A helical minibinder against a UspA domain-containing protein

The starting design was a minibinder of 74 residues that lay with its fourth helix across the strands and helices of its target, a UspA domain-containing protein from Candidatus Rokubacteria bacterium. All structures and outcomes described here were computed, not measured.

Target sequence: MAAEPGTRLMRRMLIGLFEGDEPSGLAQLTRLIGLARLQGAAVRVAYFHSIPRDRTDRHDRVIADRYREMVRIEEAMREDVARLLRAAGRPPVEVVVRFGAPVAEVEREVETFAADAVAFAPGGSLKARWRTWRIRQRFASACGVRLLVLEGPAGARRATEVAMRPA

Starting design: MRSSRERLTEDEIRAILRAFIRRYPAEARSVSYEEAKRLLRELYARVRGGARDDLVNGFNYAHDLADLVRRANA

Backbone model:
Amino acid sequence: MAAEPGTRLMRRMLIGLFEGDEPSGLAQLTRLIGLARLQGAAVRVAYFHSIPRDRTDRHDRVIADRYREMVRIEEAMREDVARLLRAAGRPPVEVVVRFGAPVAEVEREVETFAADAVAFAPGGSLKARWRTWRIRQRFASACGVRLLVLEGPAGARRATEVAMRPA
Amino acid sequence: MRSSRERLTEDEIRAILRAFIRRYPAEARSVSYEEAKRLLRELYARVRGGARDDLVNGFNYAHDLADLVRRANA
């Protein structure tokens, strides 16, 4: 039975946090979680980070373990989110970290989590705007995935307020 | 543009499963090694971006494997 467009409910929200945009994403995290929970949706936070580089000495021998760095990054973000939610008196949320090219890893996490909504709050930088544009292009034809982009609190909003898929 | 690798090597599989066991012990206890290996091969057969790095594959695919295990047990 296919769901009617006007009656489709959000069931699984993926909230994206991006390396370089952590303050923007964390500032809106409680709001996004609340929005999902009001609709009874399952929530996962995914942090998208670049691949750490090996450190080598002058003979190209690896002197730092990238895997350990990735584990440290994951633990740090899990702790930051847990601290944020504890301060807000909110129940915990699952946090995962993916390494790689951010747009591609968003697509993979959407598949893995079976998300029907993707939400994030980009920062104001040109890099963040470009990444947001690329994510919009990748999900423009994706059936059943809503995209929610929360703009920053800059006050004045220009014509760059691109609505989520219009009703 | 390298598309020569069709399957994970045994060494790659072991690295990913080690990461899975370390990071997701509850999920790891709920499946046999051979079942985890089979699920991992199914994940890899659907490669769309061309995973190229054993350590990154170990980290990201361990997460993906844990998701599959949780859904299978639900």
């Amino acid at each position: 039975m296919a769901a009617e467009p006007g009656t489709r409910l959000m069931r699984r929200m993926l909230i994206g946090l991006f390396e370089g945009d952590e303050p923007s994403g964390l500032a809106q995290l409680t709001r996004l979680i609340g929005l999902a929970r009001l609709q009874g949706a399952a929530v996962r936070v995914a942090y998208f980070h670049s691949i750490p580089r090996d450190r080598t000495d002058r003979h190209d021998r690896v002197i730092a373990d990238r895997y350990r760095e990735m584990v440290r990054i994951e633990e740090a973000m899990r702790e930051d989110v847990a601290r944020l939610l504890r301060a807000a008196g909110r129940p915990p949320v699952e946090v995962v970290v993916r390494f790689g090219a951010p747009v591609a890893e968003v697509e993979r996490e959407v598949e893995t989590f079976a998300a029907d909504a993707v939400a994030f709050a980009p920062g104001g930088s040109l890099k963040a705007r470009w990444r947001t544009w690329r994510i919009r292009q990748r999900f423009a034809s994706a059936c059943g995935v809503r995209l929610l982009v929360l703009e920053g609190p800059a006050g004045a909003r220009r014509a760059t307020e691109v609505a989520m898929r219009p009703a | 543009m390298r598309s020569s690798r069709e399957r994970l090597t045994e060494d790659e599989i072991r690295a990913i499963l080690r990461a899975f066991i370390r990071r997701y012990p509850a999920e790891a206890r709920s499946v046999s090694y051979e079942e985890a290996k089979r699920l991992l091969r199914e994940l890899y057969a659907r490669v769309r971006g061309g995973a190229r790095d054993d350590l990154v594959n170990g980290f990201n695919y361990a997460h993906d494997l844990a998701d599959l295990v949780r859904r299978a047990n639900a």

On the binder's fourth helix, Phe59 sat in a pocket formed by target Tyr67, Met70, Val71, Glu74 and Phe99, while binder Asn60 hydrogen-bonded to the backbone of that same Phe99. Farther along, binder Asp64, Asp67 and Arg70 formed salt bridges with target Arg98, Arg44 and Glu94, respectively. From the first helix, binder Arg23 paired with target Glu74. Each mutant was made from the running best binder and compared with it.

The first mutant changed asparagine 60 to methionine, and predicted affinity fell. Methionine rested against target Arg98 and Phe99 but gave up the hydrogen bond to the Phe99 backbone. Binder His63 also lost its hydrogen bond to target Glu109. The added packing apparently did not repay the loss of these polar contacts, and the starting design remained the running best.

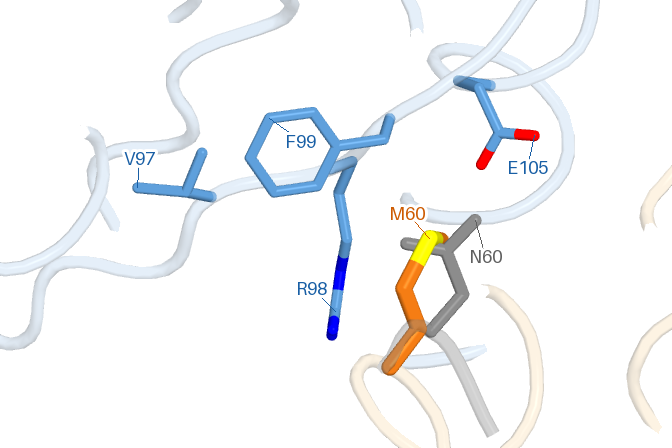
Asparagine 60 (gray, as the old side chain) to methionine (orange, as the new), with target Val97, Arg98, Phe99 and Glu105 in blue. Only one of the repeated predictions is pictured each time, with dashes for its possible hydrogen bonds; some don't hold up in repeat predictions, and the text doesn't count them.

Changing aspartate 53 to asparagine together with phenylalanine 59 to tryptophan was predicted to boost binding. Position 53, in a loop, lost its salt bridge to target Arg66. Trp59 kept all the neighbors of the phenylalanine and added a hydrogen bond to the backbone of target Val97. An indole offers both a broad aromatic face and an NH donor, which plausibly suited a largely nonpolar pocket bordered by a strand, although neither mutation was tested alone. This mutant became the running best.

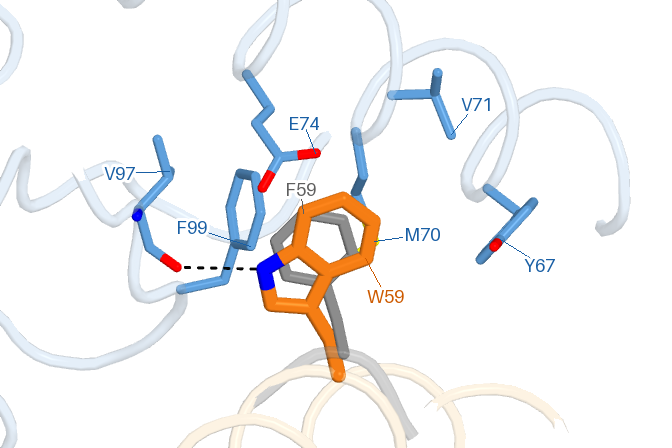
Phenylalanine 59 to tryptophan, among target Tyr67, Met70, Val71, Glu74, Val97 and Phe99.

With arginine 22 to tyrosine and arginine 70 to methionine, predicted binding was reduced. In the first helix, Tyr22 only grazed target Tyr67, as the arginine had. Binder Arg70, by now without its salt bridge, lay near the like charge of target Arg44, whereas Met70 made no lasting contact. Relieving that repulsion might have seemed useful, and some packing was gained elsewhere, so the contacts did not explain the result. Neither mutation was kept.

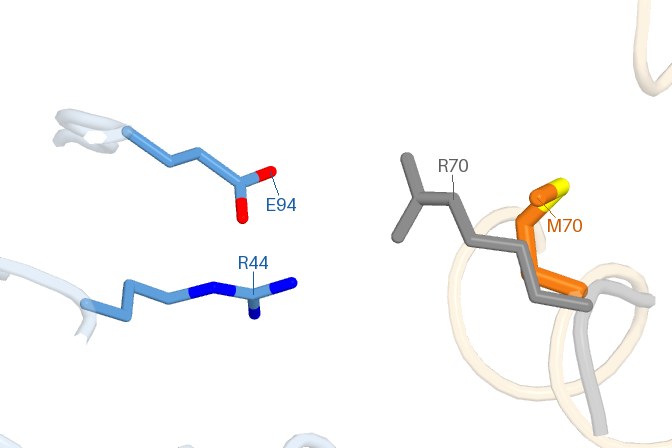
Arginine 70 to methionine, with target Arg44 and Glu94.

Leucine 55 to glutamine, combined with asparagine 60 to arginine, was predicted to be severely damaging. Leu55, early in the fourth helix, had lightly brushed target Arg66, while Asn60 had lain against target Arg98 and bonded to the Phe99 backbone. The mutant could not be placed reliably on the target and was discarded. A long, positive side chain beside Arg98 was a plausible cause, but the loss of the leucine may have contributed.

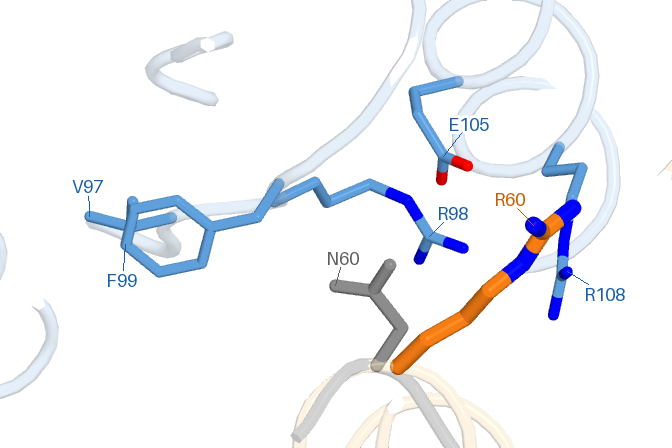
Asparagine 60 to arginine, overlaid on the earlier pose with target Arg98, Phe99, Glu105 and Arg108.

When aspartate 64 was changed to valine, predicted affinity fell sharply. The aspartate had formed salt bridges with target Arg98 and Arg108 and a hydrogen bond with target Thr112. Valine can do neither, and no dependable binding arrangement emerged. The carboxylate's partners therefore seemed to outweigh its closeness to the negative target Glu109, and Asp64 stayed.

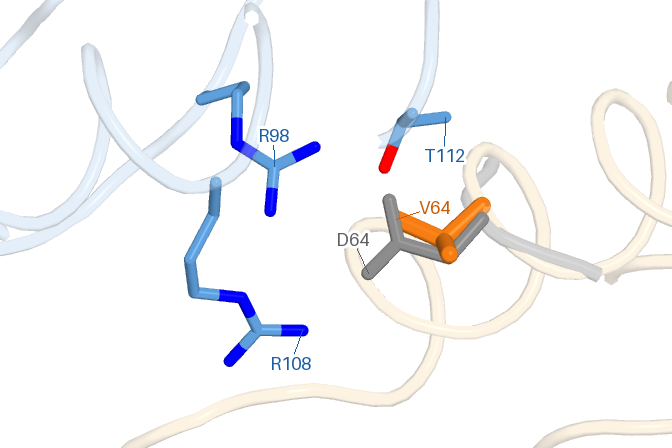
Aspartate 64 to valine, overlaid on the earlier pose with target Arg98, Arg108 and Thr112.

One helical turn along, aspartate 67 to valine was expected to hurt binding. Valine preserved the packing against target Thr112 and removed a negative charge near target Glu109, but it sacrificed the salt bridge to target Arg44. Binder His63 also ceased to pack against Glu109. The ion pair appeared to be worth keeping, though less critical than the contacts at position 64, and the running best stood.

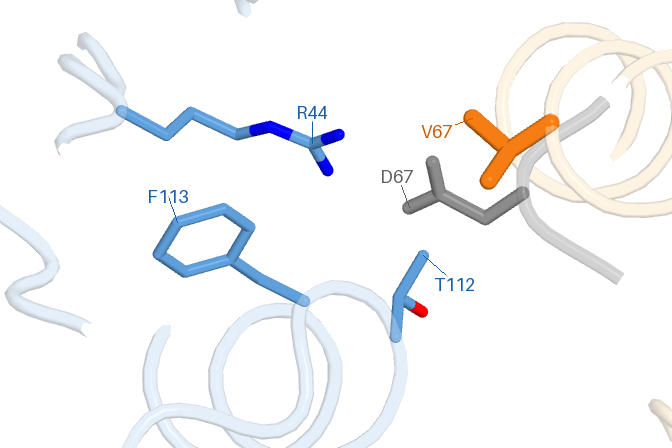
Aspartate 67 to valine, with target Arg44, Thr112 and Phe113.

The next mutant carried arginine 23 to glutamate and tyrosine 61 to histidine, and its predicted binding was greatly reduced. Position 23 exchanged its salt bridge with target Glu74 for a hydrogen bond to target Tyr67. Position 61, though on the fourth helix, had no consistent contact before or after. The charge reversal near Glu74 was the likelier cause, but an effect of His61 on the binder's own fold could not be excluded. Both were dropped.

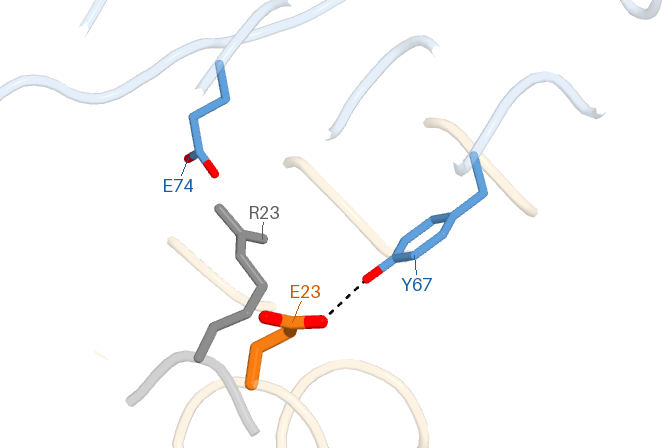
Arginine 23 to glutamate, with target Tyr67 and Glu74.

Asparagine 60 to isoleucine was predicted to diminish binding greatly. Isoleucine has no side-chain amide to bond with the backbone of target Phe99, and the mutant's position on the target was uncertain. Methionine had lacked the amide too, at a smaller cost, so the rigid branch close to the helix may also have fitted poorly. Asparagine was retained.

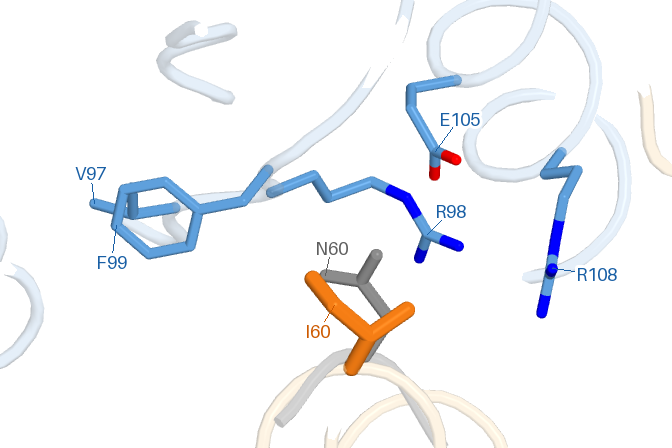
Asparagine 60 to isoleucine, overlaid on the earlier pose with target Val97, Arg98, Phe99 and Glu105.

On changing arginine 23 to phenylalanine, predicted affinity fell. The ring lay against target Val71, Glu74, Glu75 and Arg78, and its neighbors found new partners: binder Arg22 paired with Glu75, and binder Tyr24 hydrogen-bonded to Arg78. However, the salt bridge to Glu74 disappeared, as did the bond from binder Trp59 to the target Val97 backbone. Broader contact seemed a poor exchange for these specific interactions, and the mutant was set aside.

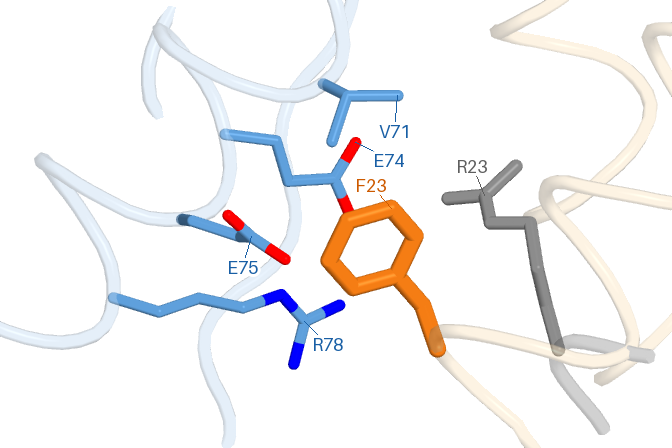
Arginine 23 to phenylalanine, with target Val71, Glu74, Glu75 and Arg78.

Arginine 23 to methionine with arginine 70 to glutamate was expected to hurt badly. Methionine could not preserve the salt bridge to target Glu74. Glu70 might in principle have attracted target Arg44, but there was no trustworthy model of the complex in which to check. The result agreed with a preference for arginine at position 23 without isolating it, and neither mutation went forward.

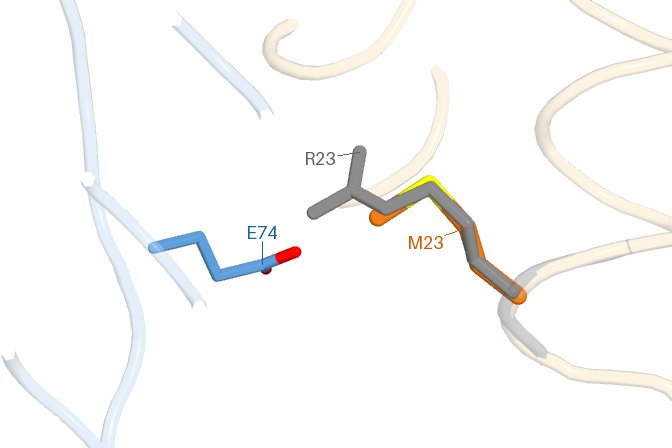
Arginine 23 to methionine, overlaid on the earlier pose with target Glu74.

Valine 56 to alanine was predicted to be advantageous. The valine, early in the fourth helix, had packed against target Ile51, whereas alanine made only glancing contact with target Arg66. These contacts alone did not account for the gain. Alanine favors a helix more than valine does, and its small size may have let the helix settle differently on the target. The mutant became the running best.

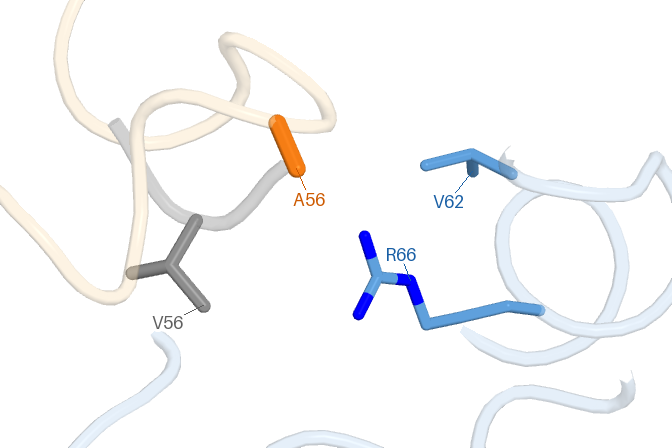
Valine 56 to alanine, with the old binder overlaid on the new pose near target Val62 and Arg66.

Asparagine 60 to glutamine and aspartate 64 to threonine were then made together, and predicted affinity fell steeply. In the running best, Asn60 hydrogen-bonded to target Glu105 as well as the Phe99 backbone, and Asp64 paired with target Arg98. The mutant had no convincing placement and was not kept. Glutamine extends the amide by one carbon and threonine lacks the charge, suggesting that polarity alone was insufficient at one or both positions.

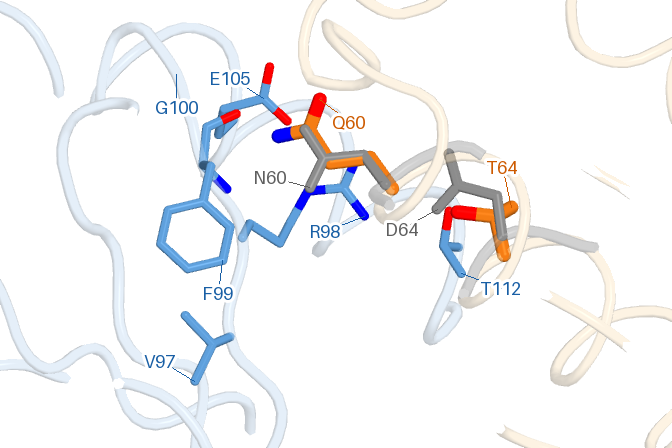
Asparagine 60 to glutamine and aspartate 64 to threonine, overlaid on the earlier pose with target Arg98, Phe99, Glu105 and Thr112.

With alanine 15 to arginine and valine 47 to phenylalanine, predicted binding was improved. Position 15, in the first helix, had no regular contact in either form. In the third helix, Val47 had scarcely reached target Arg108, but Phe47 lay against both Arg108 and Glu111. Binder Arg46 gained packing and a salt bridge with that glutamate, and binder Ala56 now met target Phe99. The ring probably widened the interface by covering the nonpolar stems of charged side chains, although its effect was not separated from that of Arg15. Both mutations entered the running best.

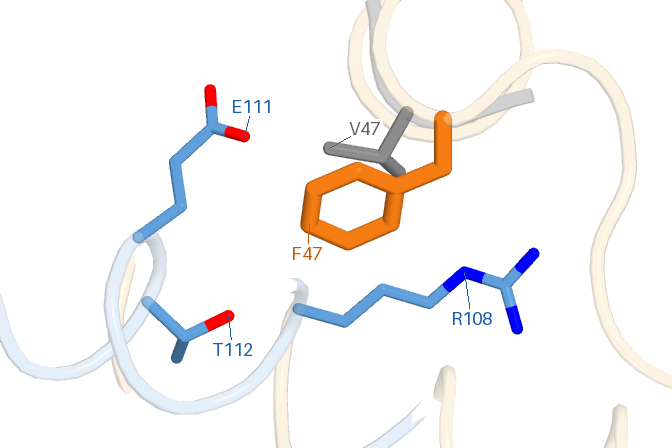
Valine 47 to phenylalanine, with target Arg108, Glu111 and Thr112.

Glycine 49 to aspartate, paired with glycine 58 to valine, was predicted to diminish binding. Neither glycine had engaged the target. Asp49, in a loop, gained a salt bridge to target Arg108, while Val58 in the fourth helix found no partner, and binder Asn53 lost its packing against target Ile51. Replacing a glycine can restrict or crowd the backbone, which may have displaced the loop. The pair was not adopted.

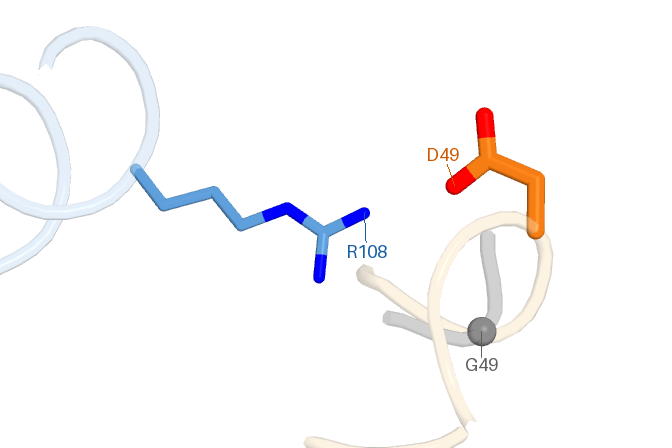
Glycine 49 to aspartate, with target Arg108.

Aspartate 11 to glutamate with tryptophan 59 to arginine was predicted to be highly damaging. Asp11, in the first helix, had no stable target contact, whereas Trp59 had filled the pocket and bonded to the target Val97 backbone. No reliable complex was obtained, most likely because a flexible, charged side chain had replaced the ring in largely nonpolar surroundings, though the mutations were not tested apart. The running best was retained.

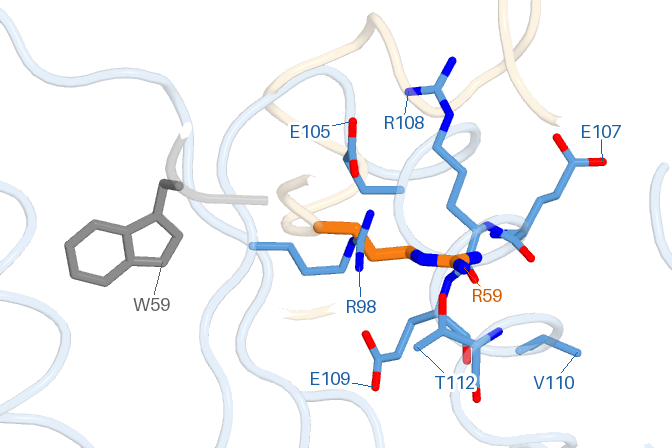
Tryptophan 59 to arginine, overlaid on the earlier pose with target Arg98, Glu105, Arg108, Glu109 and Thr112.

Glycine 58 to valine on its own left predicted binding essentially unchanged. Neither residue made sustained contact with the target, and the mutation was not carried forward. Its tolerance suggested that the earlier loss with Asp49 and Val58 came from the aspartate or from the combination, despite the new salt bridge.

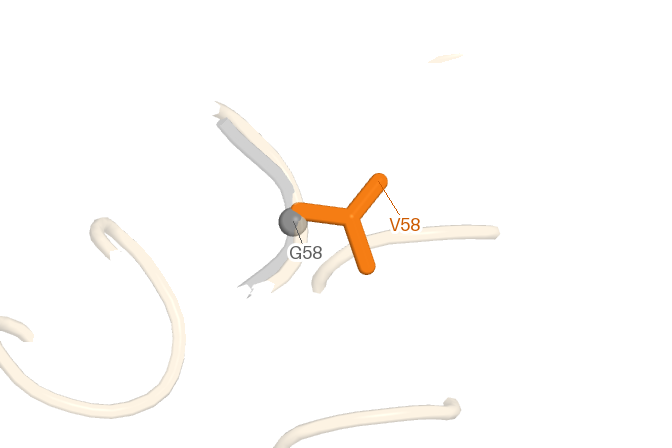
Glycine 58 to valine, with no target residue near enough to be drawn.

The best design overall carried alanine 15 to arginine, valine 47 to phenylalanine, aspartate 53 to asparagine, valine 56 to alanine and phenylalanine 59 to tryptophan. Its predicted binding was greatly improved over the start, and its interface was modelled with confidence.

Final design: MRSSRERLTEDEIRRILRAFIRRYPAEARSVSYEEAKRLLRELYARFRGGARNDLANGWNYAHDLADLVRRANA

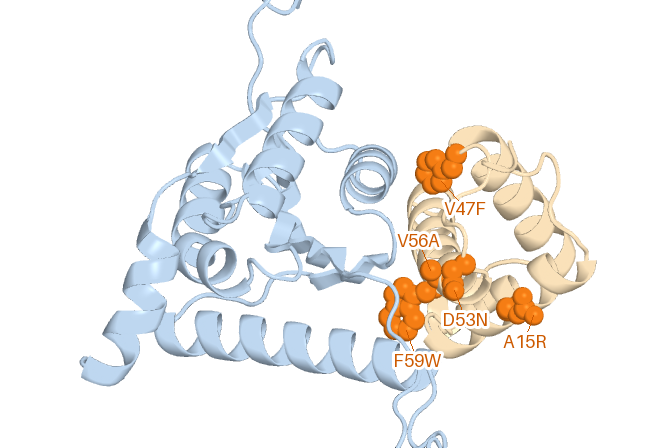
The final complex, with the target in pale blue, the binder in pale orange and the side chains that differ from the start as orange spheres.

Against this target, the predictions favored a helix presenting tryptophan at position 59 to the nonpolar pocket and asparagine at 60 beside it, each hydrogen-bonded to the backbone of the target strand bearing Val97 and Phe99. Around this center they favored complementary charges: aspartate at 64 for target Arg98, aspartate at 67 for target Arg44 and arginine at 23 for target Glu74. Alanine was preferred to valine at 56. An aromatic ring at 47, against target Arg108 and Glu111, accompanied a further gain, although like the tryptophan it arrived with a second mutation.

The predictions argued against nonpolar replacements at binder positions 23, 60, 64 and 67 and, less directly, against a longer polar side chain at 60, arginine at 59, glutamate at 23 and aspartate in place of the loop glycine at 49. They favored new packing or ion pairs when the existing backbone hydrogen bonds, central salt bridges and loop contacts were preserved.